The target is a cupin domain-containing protein from Microbacteriaceae, possibly one domain of it: MVMVRPALRRFAVADAEIFRGQVLVSPIVGRDDVDSVLMSEVTFTSGARTVWHRHAQEQILVITKGSGIVADRTTEHTVEKGDVVVVPAGDEHWHGAPEGSTMSHLAVLLSTETTLLDEVGQ

The starting design is a 70-residue minibinder: MSKAFKNRLEVVAEFALEKKENAELFARIVMRENGISGEELRKYLKEFLETEGYPEDTQEEILKALEGVQ

Co-folded model of the target and the binder:
Amino acid sequence: MVMVRPALRRFAVADAEIFRGQVLVSPIVGRDDVDSVLMSEVTFTSGARTVWHRHAQEQILVITKGSGIVADRTTEHTVEKGDVVVVPAGDEHWHGAPEGSTMSHLAVLLSTETTLLDEVGQ
Amino acid sequence: MSKAFKNRLEVVAEFALEKKENAELFARIVMRENGISGEELRKYLKEFLETEGYPEDTQEEILKALEGVQ
Repeated sequence: MVMVRPALRRFAVADAEIFRGQVLVSPIVGRDDVDSVLMSEVTFTSGARTVWHRHAQEQILVITKGSGIVADRTTEHTVEKGDVVVVPAGDEHWHGAPEGSTMSHLAVLLSTETTLLDEVGQ
Repeated sequence: MSKAFKNRLEVVAEFALEKKENAELFARIVMRENGISGEELRKYLKEFLETEGYPEDTQEEILKALEGVQ
């Protein structure tokens, strides 16, 4: 059994290709802990977001701080602290914080393939 | 104090109750966004916490986490 308390979470500025703008990421559960599930907390600062992307398996987002957007190709959904979003396998989506907002969420993802797609607004 | 800025201060407070270093990182981002010093941030944060009705011991914990931010 592994216990990851909030005091063990250390955020850093992320530079991954999936992100646009300033995004902070803290790993929570990684491949050193478990075989199949990845968990991180992601904080989008004002105007920051992901590109469009999809995962080979379901992704669960749990909104932990602030408010933001989770969007598929048809709808932009406003999300707030306490909301839970299930992104089905293969669904193209992006998430982030509009200008003037901040959003944090847990990202729970099976240890599977992620495909990066186009820029938001193309 | 704008709604956007209050929302930032709320997130600073939430980080401060979790881990001092995370609160410091996010606070510096808020300071750069608004062109304010750490002293100014703590002043605004104190005002926000009072207005929102945070308990005094919680306010002290939050502000202490940020006392080293310049």

Two binder helices and their connecting loop lie across the site. On the target, it includes a stretch from P6 to A12, a surface formed by Q22, L24, T43 and T45, the lysines K65 and K81, and a segment from G100 to T102. All structures and binding outcomes here are computational predictions, and none has been measured.

## Position 33

What does E33R do to a glutamate in the binder's second helix that only grazes target T45 and S46?

The modelled interface deteriorates sharply, and the mutant has no reliable pose. Arginine's length or positive charge may fit badly here, but such faint original contacts do not explain the loss.

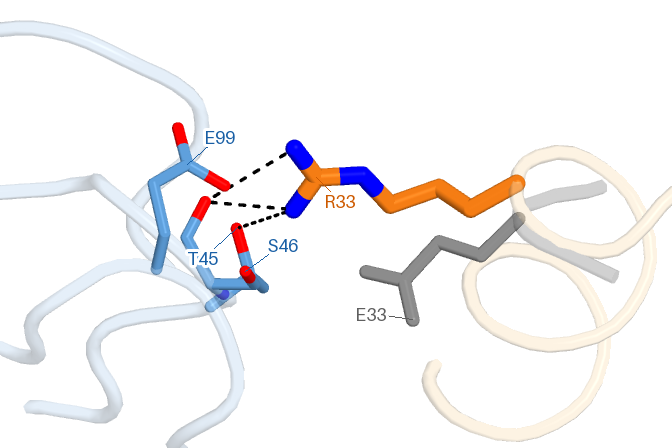
E33R near target T45, S46 and E99, with the old side chain gray, the new one orange and target residues blue. Here and below, any dashes link polar atoms that lie close in one sampled model; a bond that most other predictions lack is treated as absent in the text.

## Positions 4 and 15

How does A4H+F15H fare in the first helix, where A4 rests on target G100 and F15 on target F11, T43 and K65?

It is far inferior by the score, with no dependable placement. Histidine may crowd position 4 or replace the hydrophobic phenylalanine poorly, and the two effects cannot be separated.

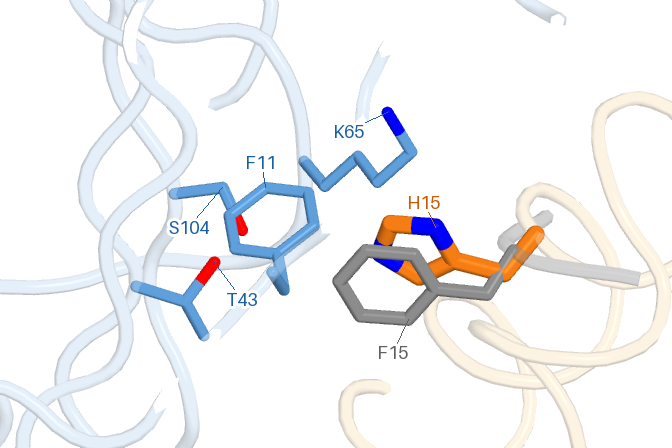
F15H with target F11, T43, K65 and S104.

## Position 19

The binder's loop residue K19 hydrogen-bonds to the backbone of target A7 and lies against A7, R9 and the like-charged R10. What happens with K19S?

The substitution is expected to reduce affinity. Serine only brushes target P6, A7 and R10, and although binder E21 now meets R10, binder R8 loses its bond to target T102. Lysine's reach probably outweighs any charge repulsion.

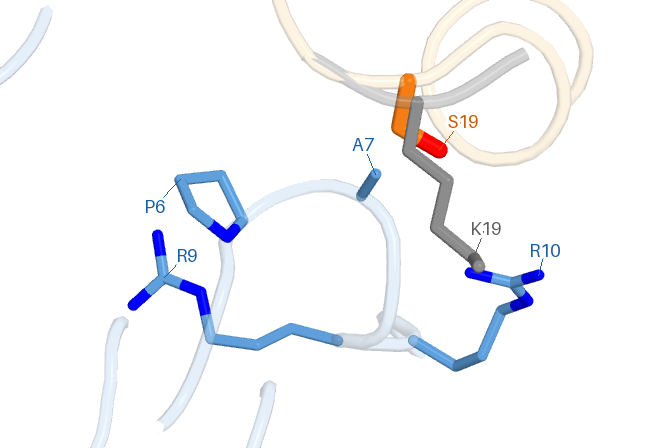
K19S beside target P6, A7, R9 and R10.

## Positions 4 and 33

What follows from A4Y+E33N, which replaces the alanine on target G100 and the glutamate skimming target T45 and S46?

Predicted affinity falls steeply, and the binder cannot be placed with confidence. Tyrosine may be too bulky against the target's glycine, though asparagine could also contribute.

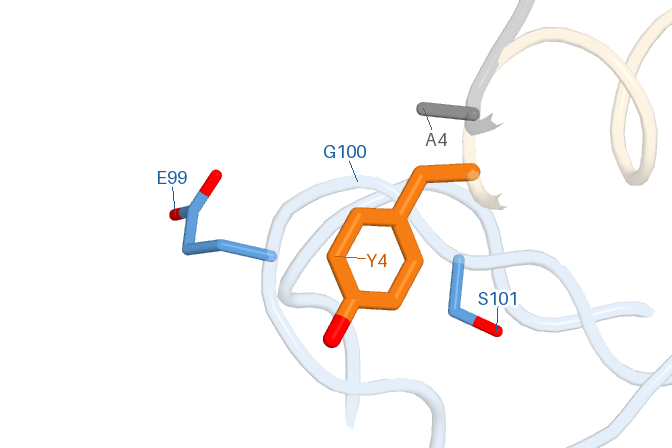
A4Y near target E99, G100 and S101.

## Positions 14 and 33

Binder E14 leans on target K65 and forms a salt bridge with target K81, while E33 lies at the edge of target T45 and S46. How does E14Y+E33S compare?

The modelled interface deteriorates greatly, leaving no trustworthy pose. Losing an acid beside two lysines is a plausible cause, but the serine's share is unknown.

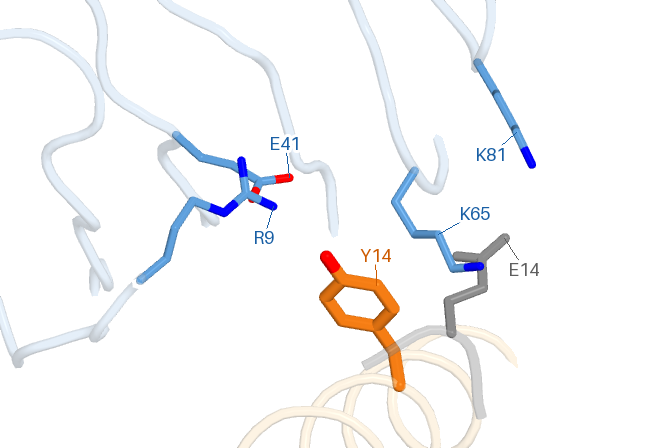
E14Y with target R9, E41, K65 and K81.

## Position 8

Binder R8 hydrogen-bonds to target S46, T102 and the backbone of S101. What is the effect of R8N?

The modelled interface improves, and this mutant becomes the running best. Asparagine keeps only the bond to T102, so the contacts alone do not explain the gain. A smaller, neutral amide may sit more easily against this polar segment.

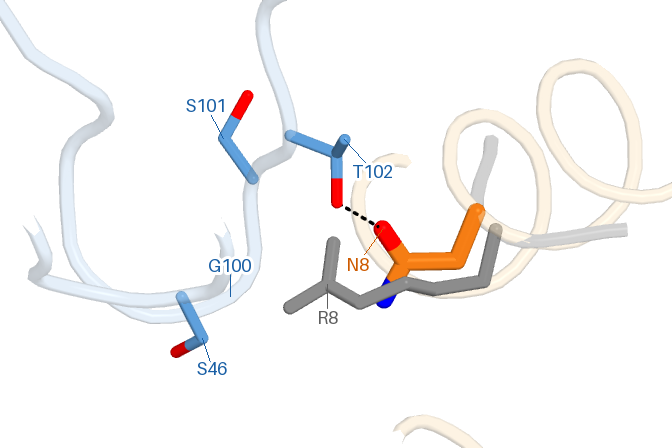
R8N among target S46, G100, S101 and T102.

## Positions 14 and 25

What about E14Y+L25W, replacing both the acid at target K65 and K81 and the leucine resting on target F11 and L24?

This mutant is much inferior to the running best by the score and lacks a credible pose. Tyrosine cannot form the salt bridge, and tryptophan may overfill the leucine's space. Either could be responsible.

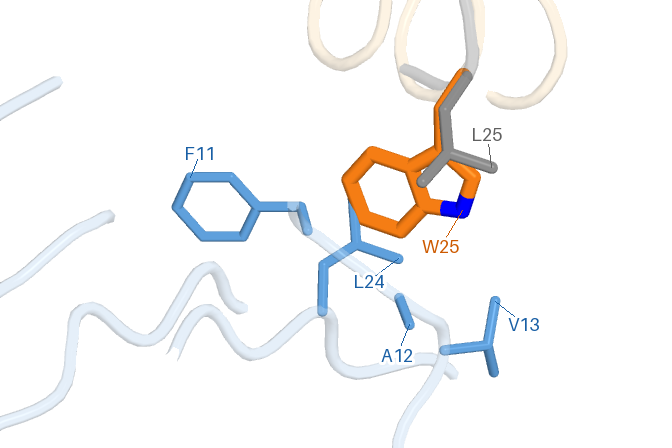
L25W, laid onto the earlier design's pose, with target F11, A12, V13 and L24.

## Positions 14 and 33 again

How does E14D+E33Q perform, given that E14 engages target K65 and K81 while E33 hardly reaches target T45 and S46?

The pair is expected to enhance affinity and joins N8 in the running best. D14 keeps the packing and salt bridge, and Q33 remains a glancing contact. With the same partners as before, neither substitution offers an evident explanation.

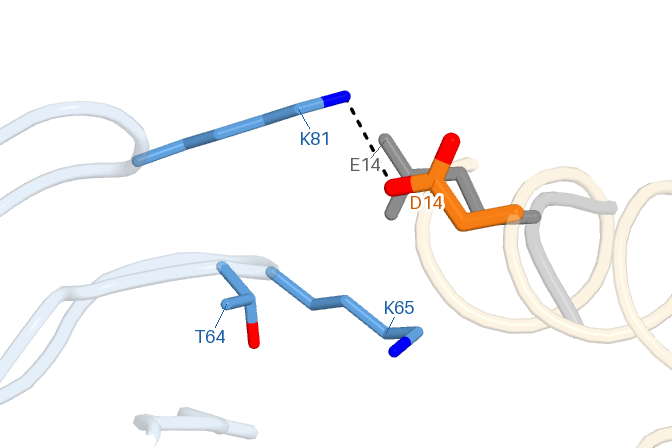
E14D beside target T64, K65 and K81.

## Positions 19 and 29

K19 now bonds to the backbone of target A7 and R9, and binder I29 sits against target Q22, L24 and T45. What comes of K19Q+I29T?

The modelled interface deteriorates markedly. Q19 touches A7 and R10 and keeps the R9 bond, but loses the bond to A7. T29 retains only T45, and binder F26 loses its contact with that residue. Thinner hydrophobic packing and a weaker loop hold may both matter.

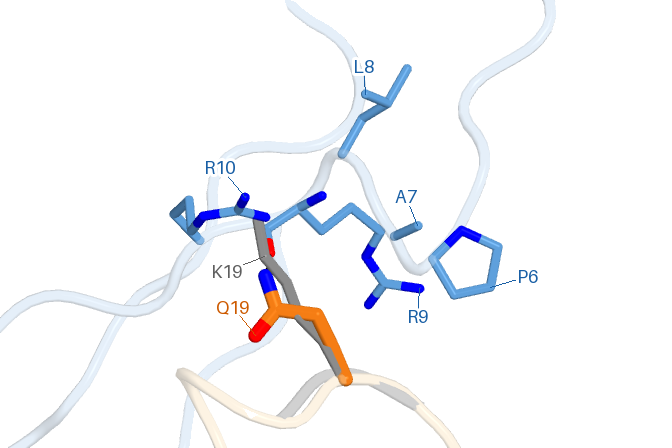
K19Q along target P6, A7, L8, R9 and R10.

## Positions 19 and 26

What does K19L+F26K do, when K19 bonds to the backbone of target A7 and R9 and F26 covers target T45 and T102?

A large reduction in affinity is expected, and no convincing pose emerges. Leucine's side chain cannot hydrogen-bond, while lysine puts a charge where a ring packed, so both are plausible liabilities.

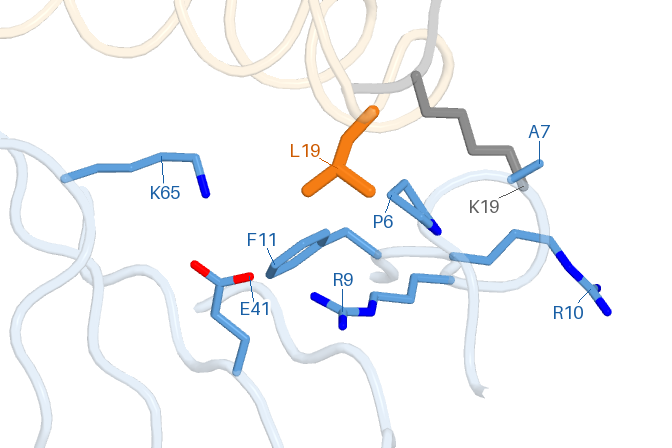
K19L, laid onto the earlier design's pose, near target A7, R9, R10 and F11.

## Positions 14 and 18

Binder D14 forms a salt bridge with target K81, and binder E18 forms one with target K65 while lying near the acidic target E41. How does D14N+E18S fare?

By the score it is far inferior, and its placement is uncertain. Both acids facing the lysines are gone, which suggests that at least one of these charge pairings matters.

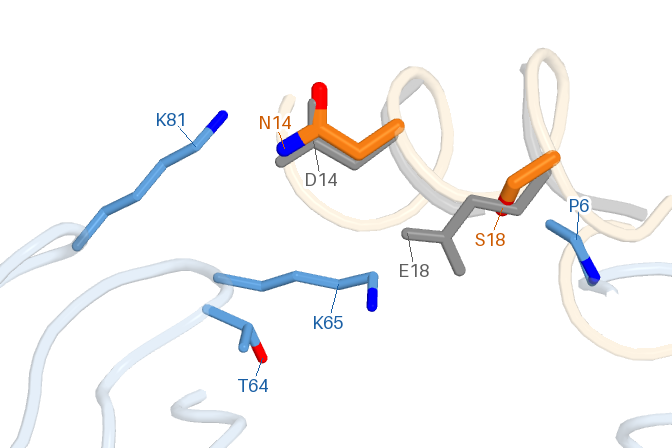
D14N+E18S, laid onto the earlier design's pose, with target P6, T64, K65 and K81.

## Positions 19 and 31

What results from K19R+M31A, which changes the lysine bonded to the backbone of target A7 and R9 and a methionine with no lasting target contact?

The modelled interface improves, and both substitutions are carried forward. R19 keeps both bonds and adds packing on target R10 despite their shared charge, while A31 stays out of contact. Binder F26 also reaches target L24, and Q33 bonds to target T45. Arginine's broad end may help, though an indirect effect of alanine is possible.

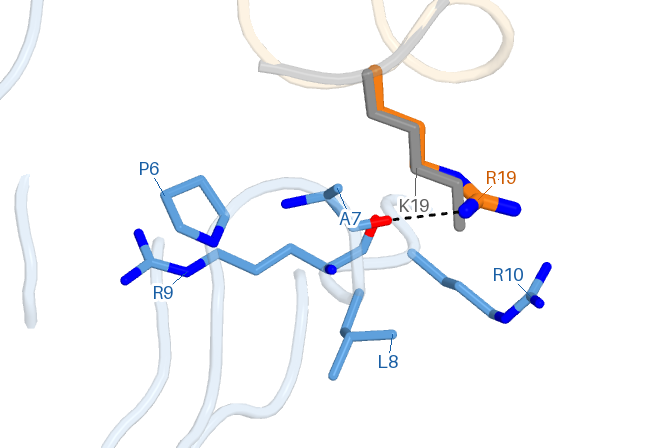
K19R along target P6, A7, L8, R9 and R10.

## Position 25

Binder L25 nestles against target F11 and L24. What is the effect of L25R?

The mutant is inferior by the score. R25 touches F11 and bonds to its backbone, but leaves L24 and approaches the positive target R10. Binder E21 gains a salt bridge to R10 and F26 shifts from L24 to F11, while binder F15 and E18 lose target T43 and P6, respectively. The new contacts apparently fail to repay the disturbed packing.

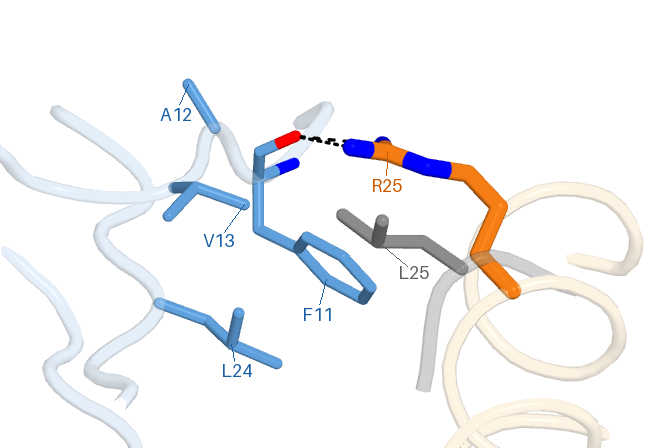
L25R with target F11, A12, V13 and L24.

## Positions 5 and 25

How does F5L+L25P compare, given that F5 scarcely meets target G100 and L25 lies on target F11 and L24?

Expected affinity drops heavily, with no reliable pose. Proline probably distorts the second helix as well as removing leucine's packing, although F5L is not tested alone.

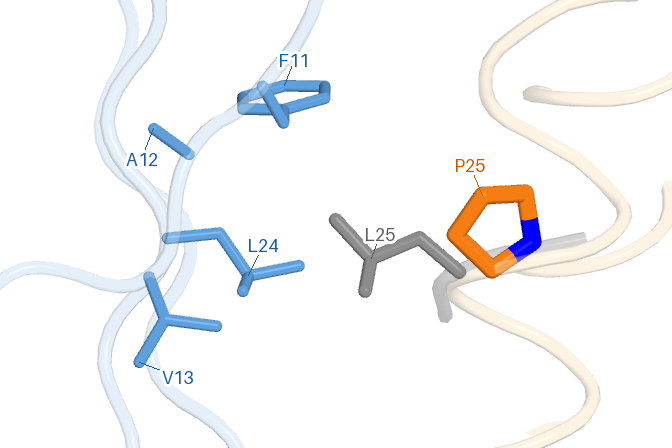
L25P near target F11, A12, V13 and L24.

## Positions 4 and 8

A4 now rests on target G100 and S101, while N8 touches S101 and bonds to target T102 and the G100 backbone. What happens with A4G+N8Q?

This mutant is superior by the score and becomes the running best. G4 makes only slight contact, Q8 lies along G100, S101 and T102 without the earlier bonds, and Q33 gains packing and a backbone bond at target S46. The helix may settle more comfortably, but neither substitution can take sole credit.

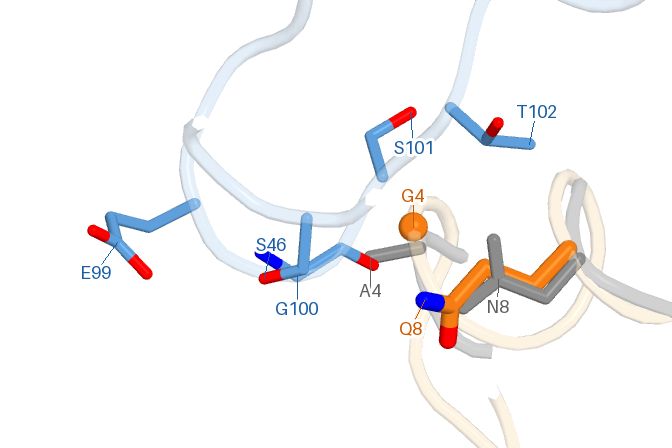
A4G+N8Q beside target S46, G100, S101 and T102.

## Positions 22 and 26

Binder N22 touches target F11 and bonds to the backbone of R9 and F11, while F26 spans target L24, T43, T45 and T102. What does N22W+F26D do?

The modelled interface deteriorates severely, and the binder finds no dependable position. Tryptophan is unlikely to reproduce the amide's paired bonds, and aspartate may be costly to bury in place of a ring.

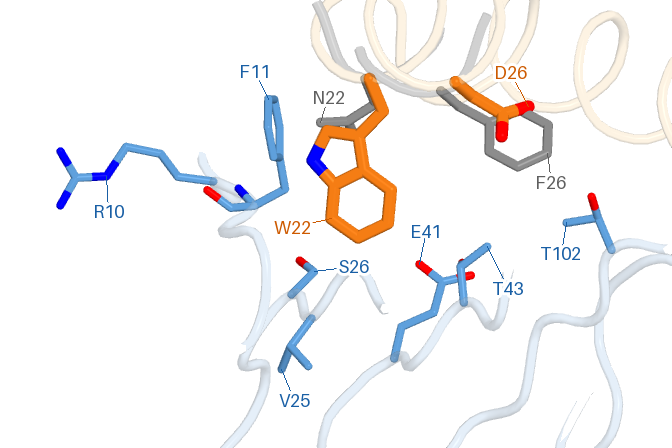
N22W+F26D with target R10, F11, E41, T43 and T102.

## Position 26

What does F26K do by itself to the residue covering target L24, T43, T45 and T102?

It is expected to reduce affinity greatly and yields no credible pose. This single substitution is enough for a large loss, probably because leucine and threonine methyl groups suit a hydrophobic ring better than a flexible, charged chain.

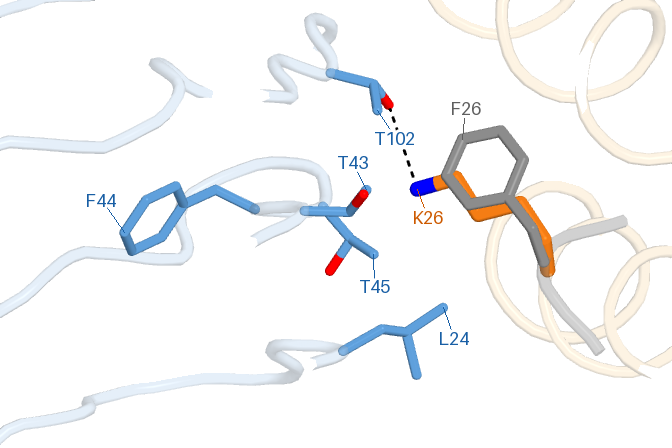
F26K among target L24, T43, F44, T45 and T102.

## Positions 11 and 18

Binder V11 contacts target K65 and T102, and E18 rests on target P6 while pairing with K65. How does V11A+E18D turn out?

It is far inferior by the score. A11 loses T102, and D18 keeps the salt bridge but loses P6. Binder N7 also gives up target G66, S101 and T102, while R19 gains a salt bridge to target E41 and N22 meets target R10. The shorter side chains may let the first helix shift.

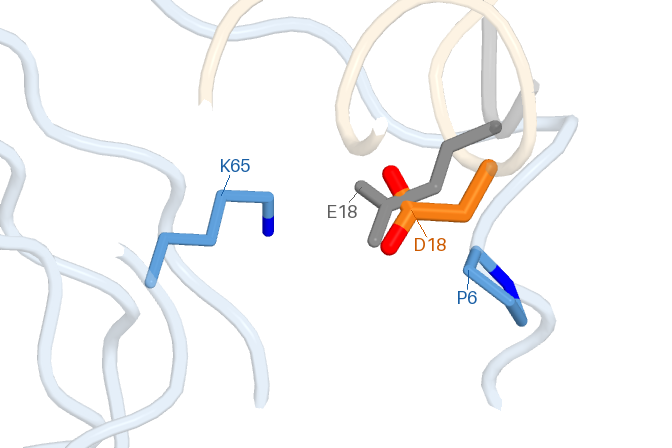
E18D with target P6 and K65.

## What the predictions favor

The overall best design carries A4G+R8Q+E14D+K19R+M31A+E33Q, has a confidently modelled interface and is far superior to the start by the score: MSKGFKNQLEVVADFALERKENAELFARIVARQNGISGEELRKYLKEFLETEGYPEDTQEEILKALEGVQ

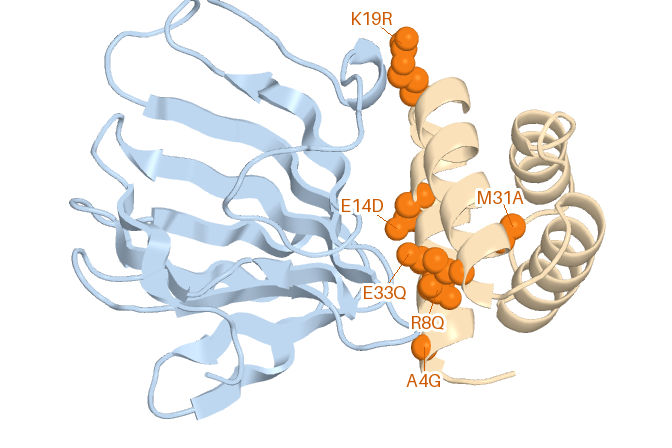
The final complex, with the target pale blue, the binder pale orange and side chains that differ from the start as orange spheres.

The predictions favor a hydrophobic center, with binder F15, L25, F26 and I29 covering target F11, L24, T43 and T45, and V11 beside them. The evidence is clearest at 25 and 26, where a positive side chain alone lowers predicted affinity. Around this center, they favor acids at binder 14 and 18 facing target K81 and K65, a long hydrogen-bond donor such as arginine at 19, and N22 bonding to the target backbone.

At the edges, the preferred designs have a tiny residue at 4 and neutral amides at 7, 8 and 33. The changes to avoid are arginine at 33, serine at 19 and charges in the center. On the less certain evidence of paired substitutions, so are bulk at 4 or 22, proline at 25, removal of the acids, and shortening 11 and 18 together.